# Reading side-chain changes in a minibinder for FAD synthase

The target is an archaeal FAD synthase.

Target sequence: MTKNRKKVMVAGVFDIIHPGHIYLISKASELGDVIVVVARDSTVERLKGRRPIIPEEQRLEVIKNIKNVSDAILGHEGEDMLKIVEEIKPDIIMLGPNQNFDEKDLKRKLEARGLKVEIVRLQELYNVHKLCSSSKIIREILSRSRDFENLSK

Starting minibinder sequence: MVLSHFFFENNGIYRVDAEVELDGQVYDVVVNITERKLLVYDDFTFDELFQEALGEDQSGGLSPVDQEQIFNEFDDYIPKN

Here is the predicted structure of the unmutated complex.
Amino acid sequence: MTKNRKKVMVAGVFDIIHPGHIYLISKASELGDVIVVVARDSTVERLKGRRPIIPEEQRLEVIKNIKNVSDAILGHEGEDMLKIVEEIKPDIIMLGPNQNFDEKDLKRKLEARGLKVEIVRLQELYNVHKLCSSSKIIREILSRSRDFENLSK
Amino acid sequence: MVLSHFFFENNGIYRVDAEVELDGQVYDVVVNITERKLLVYDDFTFDELFQEALGEDQSGGLSPVDQEQIFNEFDDYIPKN
Repeated sequence: MTKNRKKVMVAGVFDIIHPGHIYLISKASELGDVIVVVARDSTVERLKGRRPIIPEEQRLEVIKNIKNVSDAILGHEGEDMLKIVEEIKPDIIMLGPNQNFDEKDLKRKLEARGLKVEIVRLQELYNVHKLCSSSKIIREILSRSRDFENLSK
Repeated sequence: MVLSHFFFENNGIYRVDAEVELDGQVYDVVVNITERKLLVYDDFTFDELFQEALGEDQSGGLSPVDQEQIFNEFDDYIPKN
């Protein structure tokens, strides 16, 4: 019998790449072929109040070249955030460890759109290294800003 | 307790991106100081995208009391011009 690899969707900002991102993609690739949705700058600005450090086309290019990524695309602009799921038609969506997210409601809404999708949650954070977070990297840079100011003089 | 943070401003709205510890758990948050709202985010994925699509509260399950404790950490913020 032929083996059919499942299509696994992961969505994220992927601003400053760190080992946590690599761990997530690696875990997703254990479930099938990974398609990464890279959030648009405007989407991140609307939700977090600021653009990512790295522009979306650059973030997309980096992600496309990470081991275990089968494909990567930019998310949609606009109000219907589930439209990208309809276009990809994944078999699996892998979520982060956010325990308060209502996975049953997401599954119901996707089923109402004619999609049969398994929701899988990453169960653990990858915290082996100090700066396994884009936000921690930014905070580290800012905490050391005097080092850089002195160099630029 | 605030472990680390930075402030930023966009269109007259002042925010802080912070790492906060509550009851032995660590959260990454963006706090809208001006409007007194917060977003708990996951830097590994963008689960906030799906939370928004479902109309869910983006406070990460933090109780109103816990949210108020976080807001109070930044009540005295006076942005440097």

All structures and binding effects here, however plausible, are computed rather than measured.

## Variant 1: N10E, V30R, F44D

In the starting design, our reference, strand residues Asn10 and Val30 meet the target: Asn10 hydrogen-bonds to its Glu45 and Gly49, and Val30 rests on its Lys48. Binder loop residue Phe44 lies against target Gly20 and Leu125.

Relative to the reference, these changes make a poorer predicted binder. Glu10 loses the hydrogen bonds, Arg30 bonds to the target's Lys48 backbone but approaches its like-charged Arg50, and Asp44 trades packing for a hydrogen bond to target His18. Each could contribute.

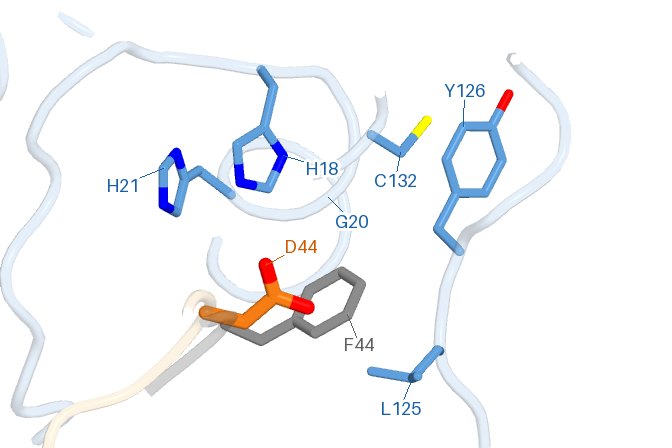
F44D near target His18, Gly20 and Leu125, with the old side chain gray, the new one orange and target residues blue. Here and below, any dashes link polar atoms that lie close in one sampled model; the text counts only contacts that most of the models share.

## Variant 2: F44M, D47Y

Phe44 changes again, alongside Asp47 of the binder's first helix, which touches target Leu95, hydrogen-bonds to the Gly96 backbone and forms a salt bridge with Arg121.

The computed verdict is neutral, and the reference stays. Met44 keeps contact with target Gly20, while Tyr47 packs on target Phe101. New nonpolar contact may offset the lost polar bonds.

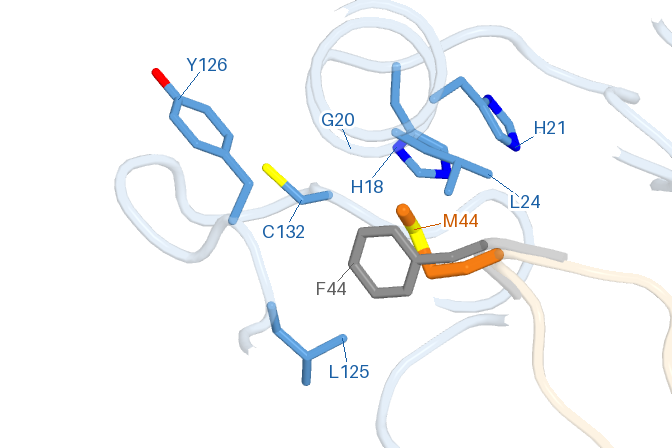
F44M near target Gly20, Leu24 and Leu125.

## Variant 3: L49F, F50E

Both positions lie in the first helix. Leu49 touches target Met81, and Phe50 sits among target Leu82, Ile93, Leu95, Phe101 and Leu106.

Were the binder to take on this pair, a large loss of binding is predicted, with no reliable docked structure. Burying glutamate's charge among hydrophobic residues is the likely cost, although the bulkier Phe49 may contribute.

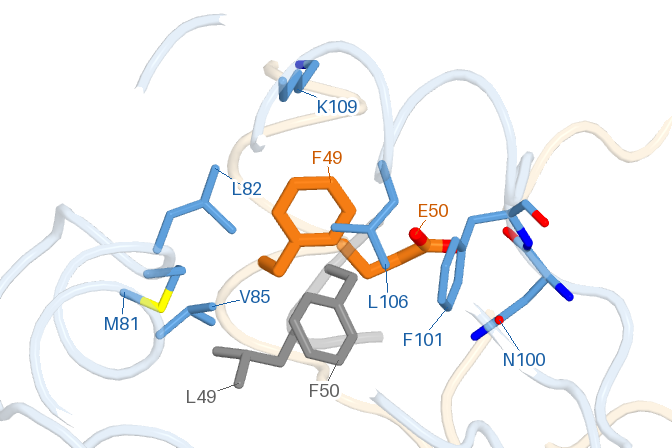
L49F and F50E near target Met81, Leu82, Phe101 and Leu106.

## Variant 4: F46V, E56P

Binder Phe46, in the first helix, makes a backbone hydrogen bond with target Ala11 and packs against Gly12, Val13, Ala39 and nearby helix residues. Binder loop residue Glu56 hydrogen-bonds to the backbone of target Asp102, despite their like charges.

With these changes, the binder is expected to bind far less readily, and its placement becomes uncertain. Valine may underfill the space, or proline may distort the loop.

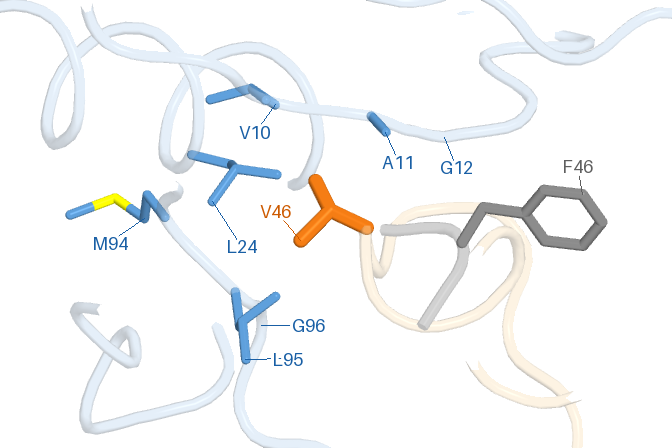
F46V near target Ala11, Gly12 and Leu95.

## Variant 5: E19Y, D43S

On the binder's second strand, Glu19 forms a salt bridge with target Lys136. Binder loop residue Asp43 hydrogen-bonds to target His18, His21, Ser133 and Ser134.

The pair yields a poorer predicted binder than the reference. Tyr19 still touches the lysine but cannot pair with its charge, and Ser43 only grazes its target neighbours. Giving up these polar interactions without replacement probably explains the decline.

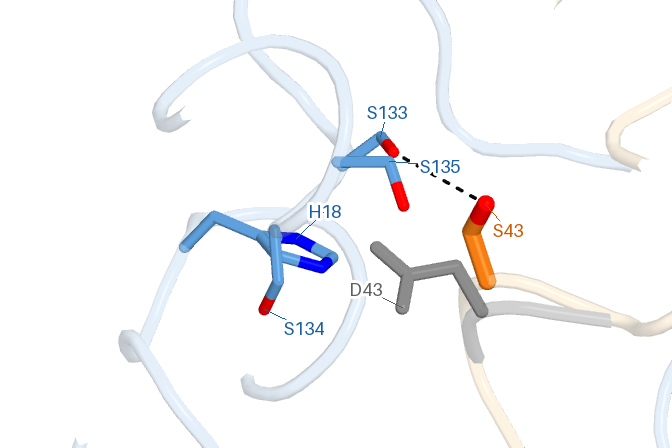
D43S near target His18, Ser133 and Ser134.

## Variant 6: Q51E, Q58D

Gln51, in the binder's first helix, packs on target Phe101, while binder Gln58 just brushes target Leu47.

The predicted verdict is a large loss, without a dependable pose. Both changes add negative charge to an already acidic binder segment. Repulsion from target Asp102 and Asp105 is one possibility, but no contacts are available to confirm it.

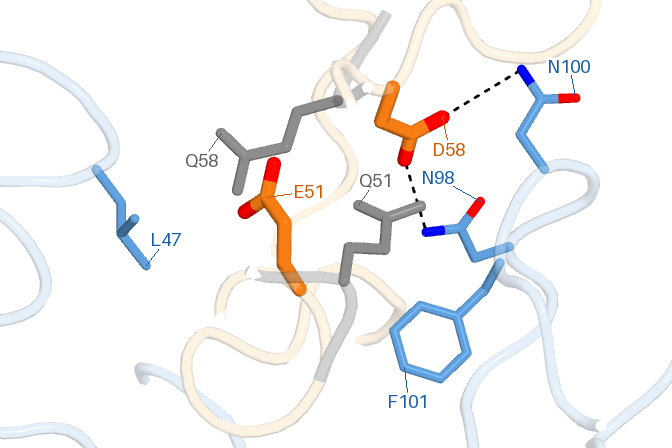
Q51E and Q58D near target Leu47, Asn100 and Phe101.

## Variant 7: E19Y, L54G

E19Y again replaces the partner of target Lys136. Leu54, in the binder's first helix, lies against target Phe101, Asp105, Leu106 and Lys109.

Adopting both would sharply weaken predicted binding, and no convincing complex emerges. Because E19Y appeared in the milder loss of variant 5, suspicion falls on glycine, which removes the packing side chain and tends to destabilize helices.

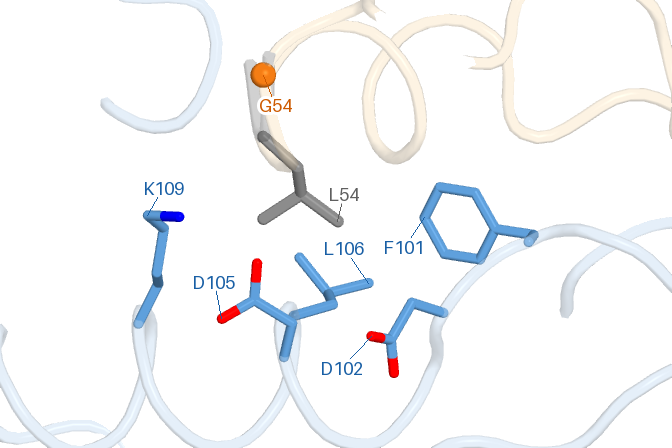
L54G, laid onto the earlier design's pose, near target Phe101, Leu106 and Lys109.

## Variant 8: L49H, Q51R

These changes replace two residues of the first helix: Leu49, against target Met81, and Gln51, against target Phe101.

The binder is now predicted to bind more readily, and this variant becomes the reference. His49 touches target Thr43 and Leu47 as well as Met81. Arg51 keeps the Phe101 contact and hydrogen-bonds to the target's Asn100 backbone. Arginine's reach and positive charge plausibly suit this acidic neighbourhood, though neither change is tested alone.

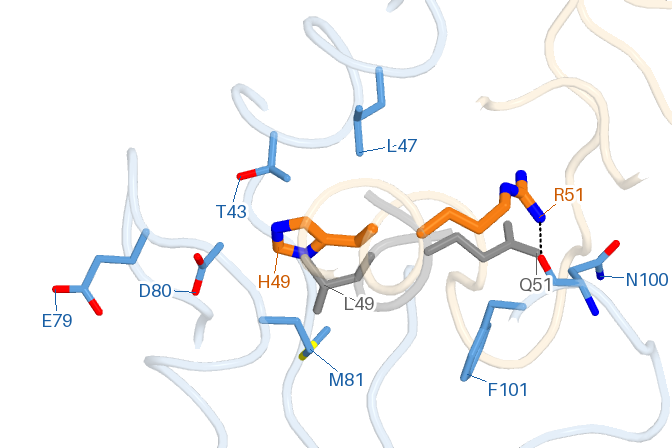
L49H and Q51R near target Thr43, Leu47, Met81, Asn100 and Phe101.

## Variant 9: S4K, Y41F, R51N

On the binder's strands, Ser4 now hydrogen-bonds to target Arg139, while Tyr41 packs on target Lys48 and hydrogen-bonds to Ser135. Binder Arg51 holds the contacts just described.

Against the new reference, this is a far poorer predicted binder, with no trustworthy placement. Lys4 brings positive charge toward an arginine, Phe41 lacks the bonding hydroxyl, and Asn51 has less reach. Any of these could be responsible.

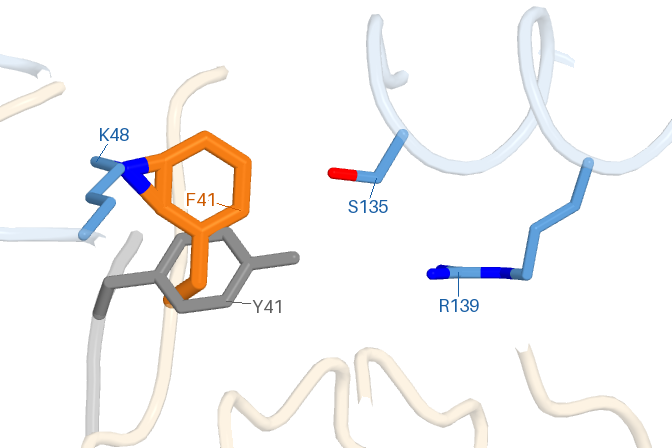
Y41F near target Lys48, Ser135 and Arg139.

## Variant 10: E48F, H49L

Glu48, in the binder's first helix, touches target Leu47. Its neighbour His49, against target Thr43, Leu47 and Met81, reverts to leucine.

The computed verdict is no real change, so the reference stands. Phe48 adds contact with target Val13, and Leu49 matches the histidine's contacts, while binder Phe46 loses some packing. Histidine therefore seems dispensable, hinting that Arg51 matters in variant 8, although Phe48 could be compensating.

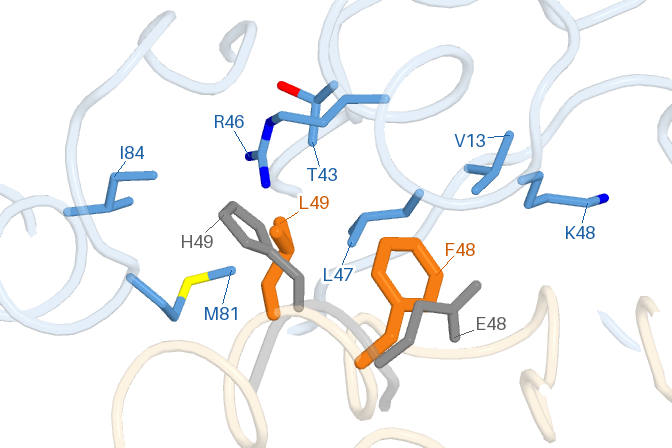
E48F and H49L near target Val13, Thr43, Leu47 and Met81.

## Variant 11: H5E, T45E, E48Y

Binder His5, on the first strand, barely reaches target Arg139. Binder loop residue Thr45 packs on target Leu24 and Leu95 and hydrogen-bonds to the Gly96 backbone. Binder Glu48 touches target Leu47.

Taking on all three improves predicted binding, and they carry forward in a new reference. Binder Glu45 lies against target Val13 and forms a salt bridge with target Lys48, which also pairs with binder Asp17. Glu5 and Tyr48 contact much what their predecessors did.

The loop also shifts: binder Asp43 leaves target Ser133 and Ser134, while binder Phe44 gains packing and a backbone hydrogen bond with target Val13. The charge pairing and resettled loop probably help, but no single change is isolated.

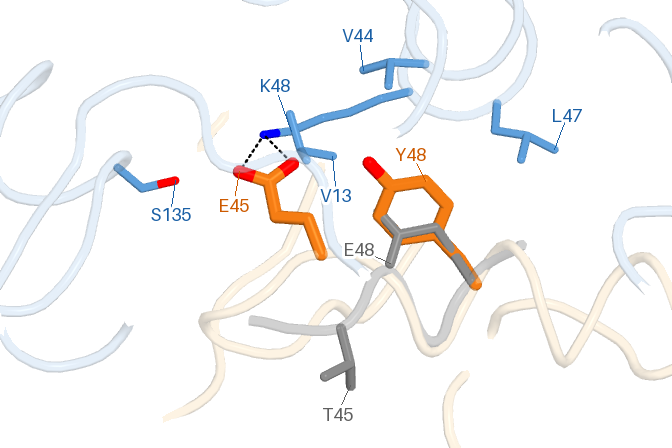
T45E and E48Y near target Val13, Leu47 and Lys48, with the old binder laid onto the new pose.

## Variant 12: F44K, Y48E, F50Y

Binder Phe44 now nestles among target Gly20, His21, Leu24, Gly96 and Leu125. Binder Tyr48 touches target Leu47, and binder Phe50 packs on target Met81, Leu95, Phe101 and Leu106.

So changed, the binder is expected to bind much less readily. Lys44 loses the leucine contacts and the backbone bond to target Val13, while Glu48 and Tyr50 keep their predecessors' partners. Lost packing at 44 and a hydroxyl in hydrophobic surroundings at 50 are both plausible costs.

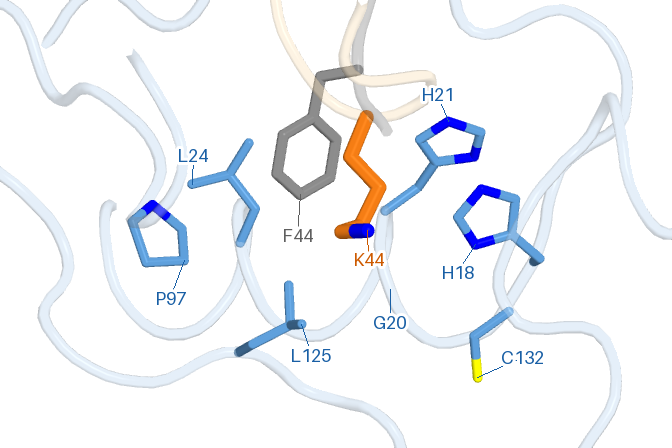
F44K near target His18, Gly20, His21 and Leu24.

## Variant 13: R15Y, F44D, Y48F

Arg15, on the binder's second strand, rests on target Gly49. Binder Phe44 occupies the pocket just described, and binder Tyr48 meets target Leu47.

Compared with the reference, the result is a poorer predicted binder. Tyr15 keeps its contact and Phe48 adds target Val13 and Lys48, but Asp44 only skims target Gly12 and Val13. The vacated pocket is the likeliest cause, consistent with variants 1 and 12.

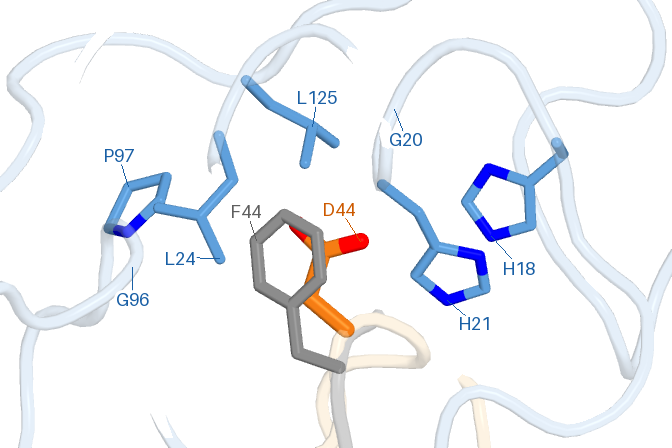
F44D near target Gly20, His21, Leu24 and Leu125.

## Variant 14: E19R, V30R, F44D

Binder Glu19 now forms a salt bridge with target Arg139, binder Val30 rests on target Lys48, and binder Phe44 fills its pocket.

The predicted verdict is a heavy loss, and the binder cannot be placed with confidence. Beyond removing the phenyl ring, the variant presents two arginines to a positively charged surface, so repulsion probably compounds the lost packing.

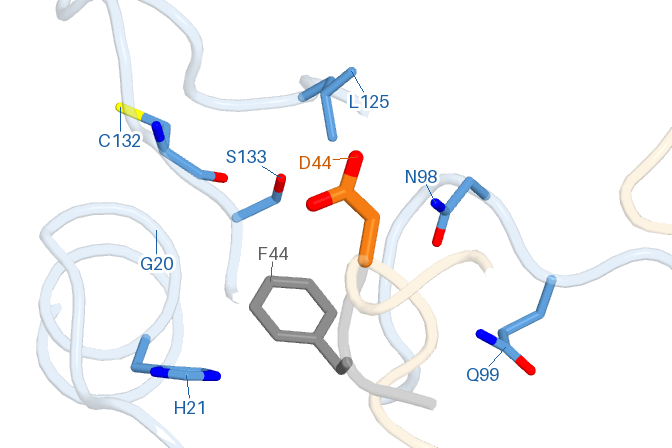
F44D near target Gly20, His21 and Leu125.

## Variant 15: F8I, A18Y, Y41G

All three positions lie on binder strands. Phe8 packs on target Gly49 and Arg50, Ala18 scarcely meets target Arg139, and Tyr41 contacts target Lys48 and Ser135.

Were these adopted, predicted binding would fall steeply, with no credible pose. Removing two aromatic rings may strip away packing, while Gly41 or the bulky Tyr18 could disturb the binder's own sheet.

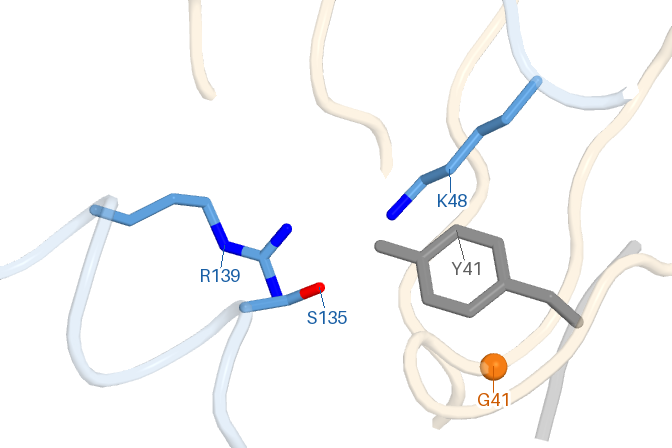
Y41G, laid onto the earlier design's pose, near target Lys48, Ser135 and Arg139.

## Variant 16: S4K, F46L, E52I

Binder Ser4 lightly touches target Arg139. In the first helix, Phe46 packs on target Ala11, Gly12, Ala39 and Met81, and Glu52 forms a salt bridge with target Arg46.

The binder is now predicted to bind far less readily, again without a reliable complex. Lys4 may repel the target's arginine, Leu46 changes the fit, and Ile52 cannot form the salt bridge. Their effects cannot be separated.

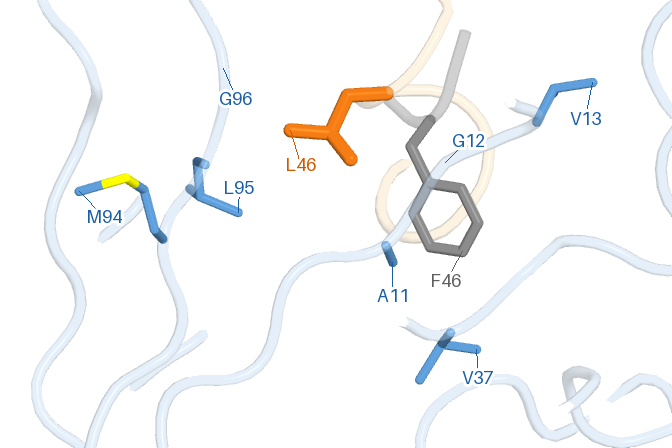
F46L near target Ala11, Gly12 and Val13.

## Variant 17: F46I, D47L, E52D

In the binder's first helix, Phe46 and Glu52 start with the same contacts as in variant 16, and Asp47 touches target Gln99.

Relative to the reference, this is an equivalent predicted binder, so it is not carried forward. Ile46 keeps target Ala11 and Gly12, Leu47 adds target Leu95 and Phe101, and Asp52 preserves the bridge to target Arg46. Position 46 thus need not be aromatic, at least when a neighbour supplies extra packing. That cautions against blaming valine or leucine alone for the earlier losses.

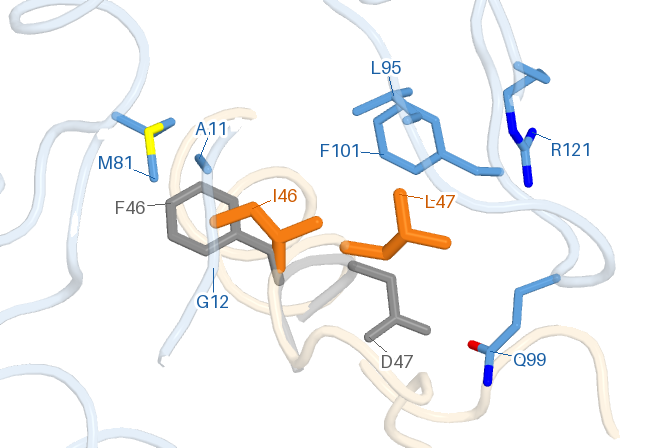
F46I and D47L near target Ala11, Gly12, Leu95 and Phe101.

## What the target asks of a binder

The best design is variant 11, which combines H5E, T45E, E48Y, L49H and Q51R. Its modelled interface is confident, and it is predicted to bind far better than the start.

Final sequence: MVLSEFFFENNGIYRVDAEVELDGQVYDVVVNITERKLLVYDDFEFDYHFREALGEDQSGGLSPVDQEQIFNEFDDYIPKN

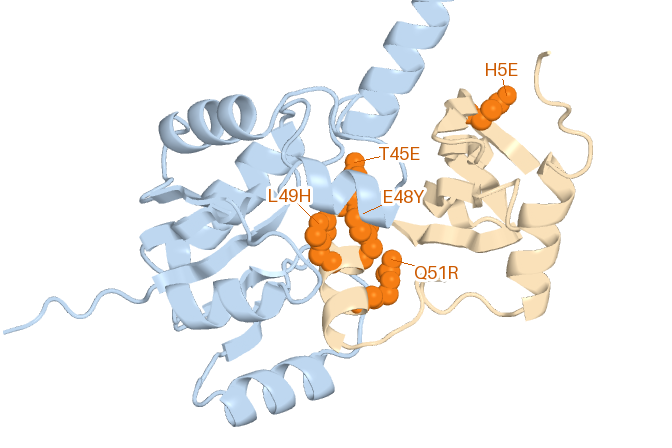
The final complex, with the target pale blue, the binder pale orange and side chains that differ from the start as orange spheres.

The predictions favor a hydrophobic centre: binder Phe44 against target Gly20, Leu24 and Leu125, Phe46 against target Ala11 and Gly12, and Phe50 and Leu54 around target Phe101 and Leu106. Methionine at 44 and isoleucine at 46 are tolerated in the combinations tried, and positions 47 to 49 accept some variety.

Around that centre, they favor complementary charge. Acidic binder residues at 17, 19, 28 and 45 meet the target's basic patch of Lys48, Arg50 and Arg139, and an acid at 52 pairs with target Arg46. Binder Arg51 suits the backbone of target Asn100, and binder Tyr41 supplies both packing and a hydrogen bond to target Ser135.

They disfavor charge at binder positions 44 and 50, glycine at 41 or 54, shorter polar residues at 51, and added positive charge at 4, 19 or 30. Every variant combines changes, so these preferences remain inferences, best supported where the same pattern recurs, as at position 44.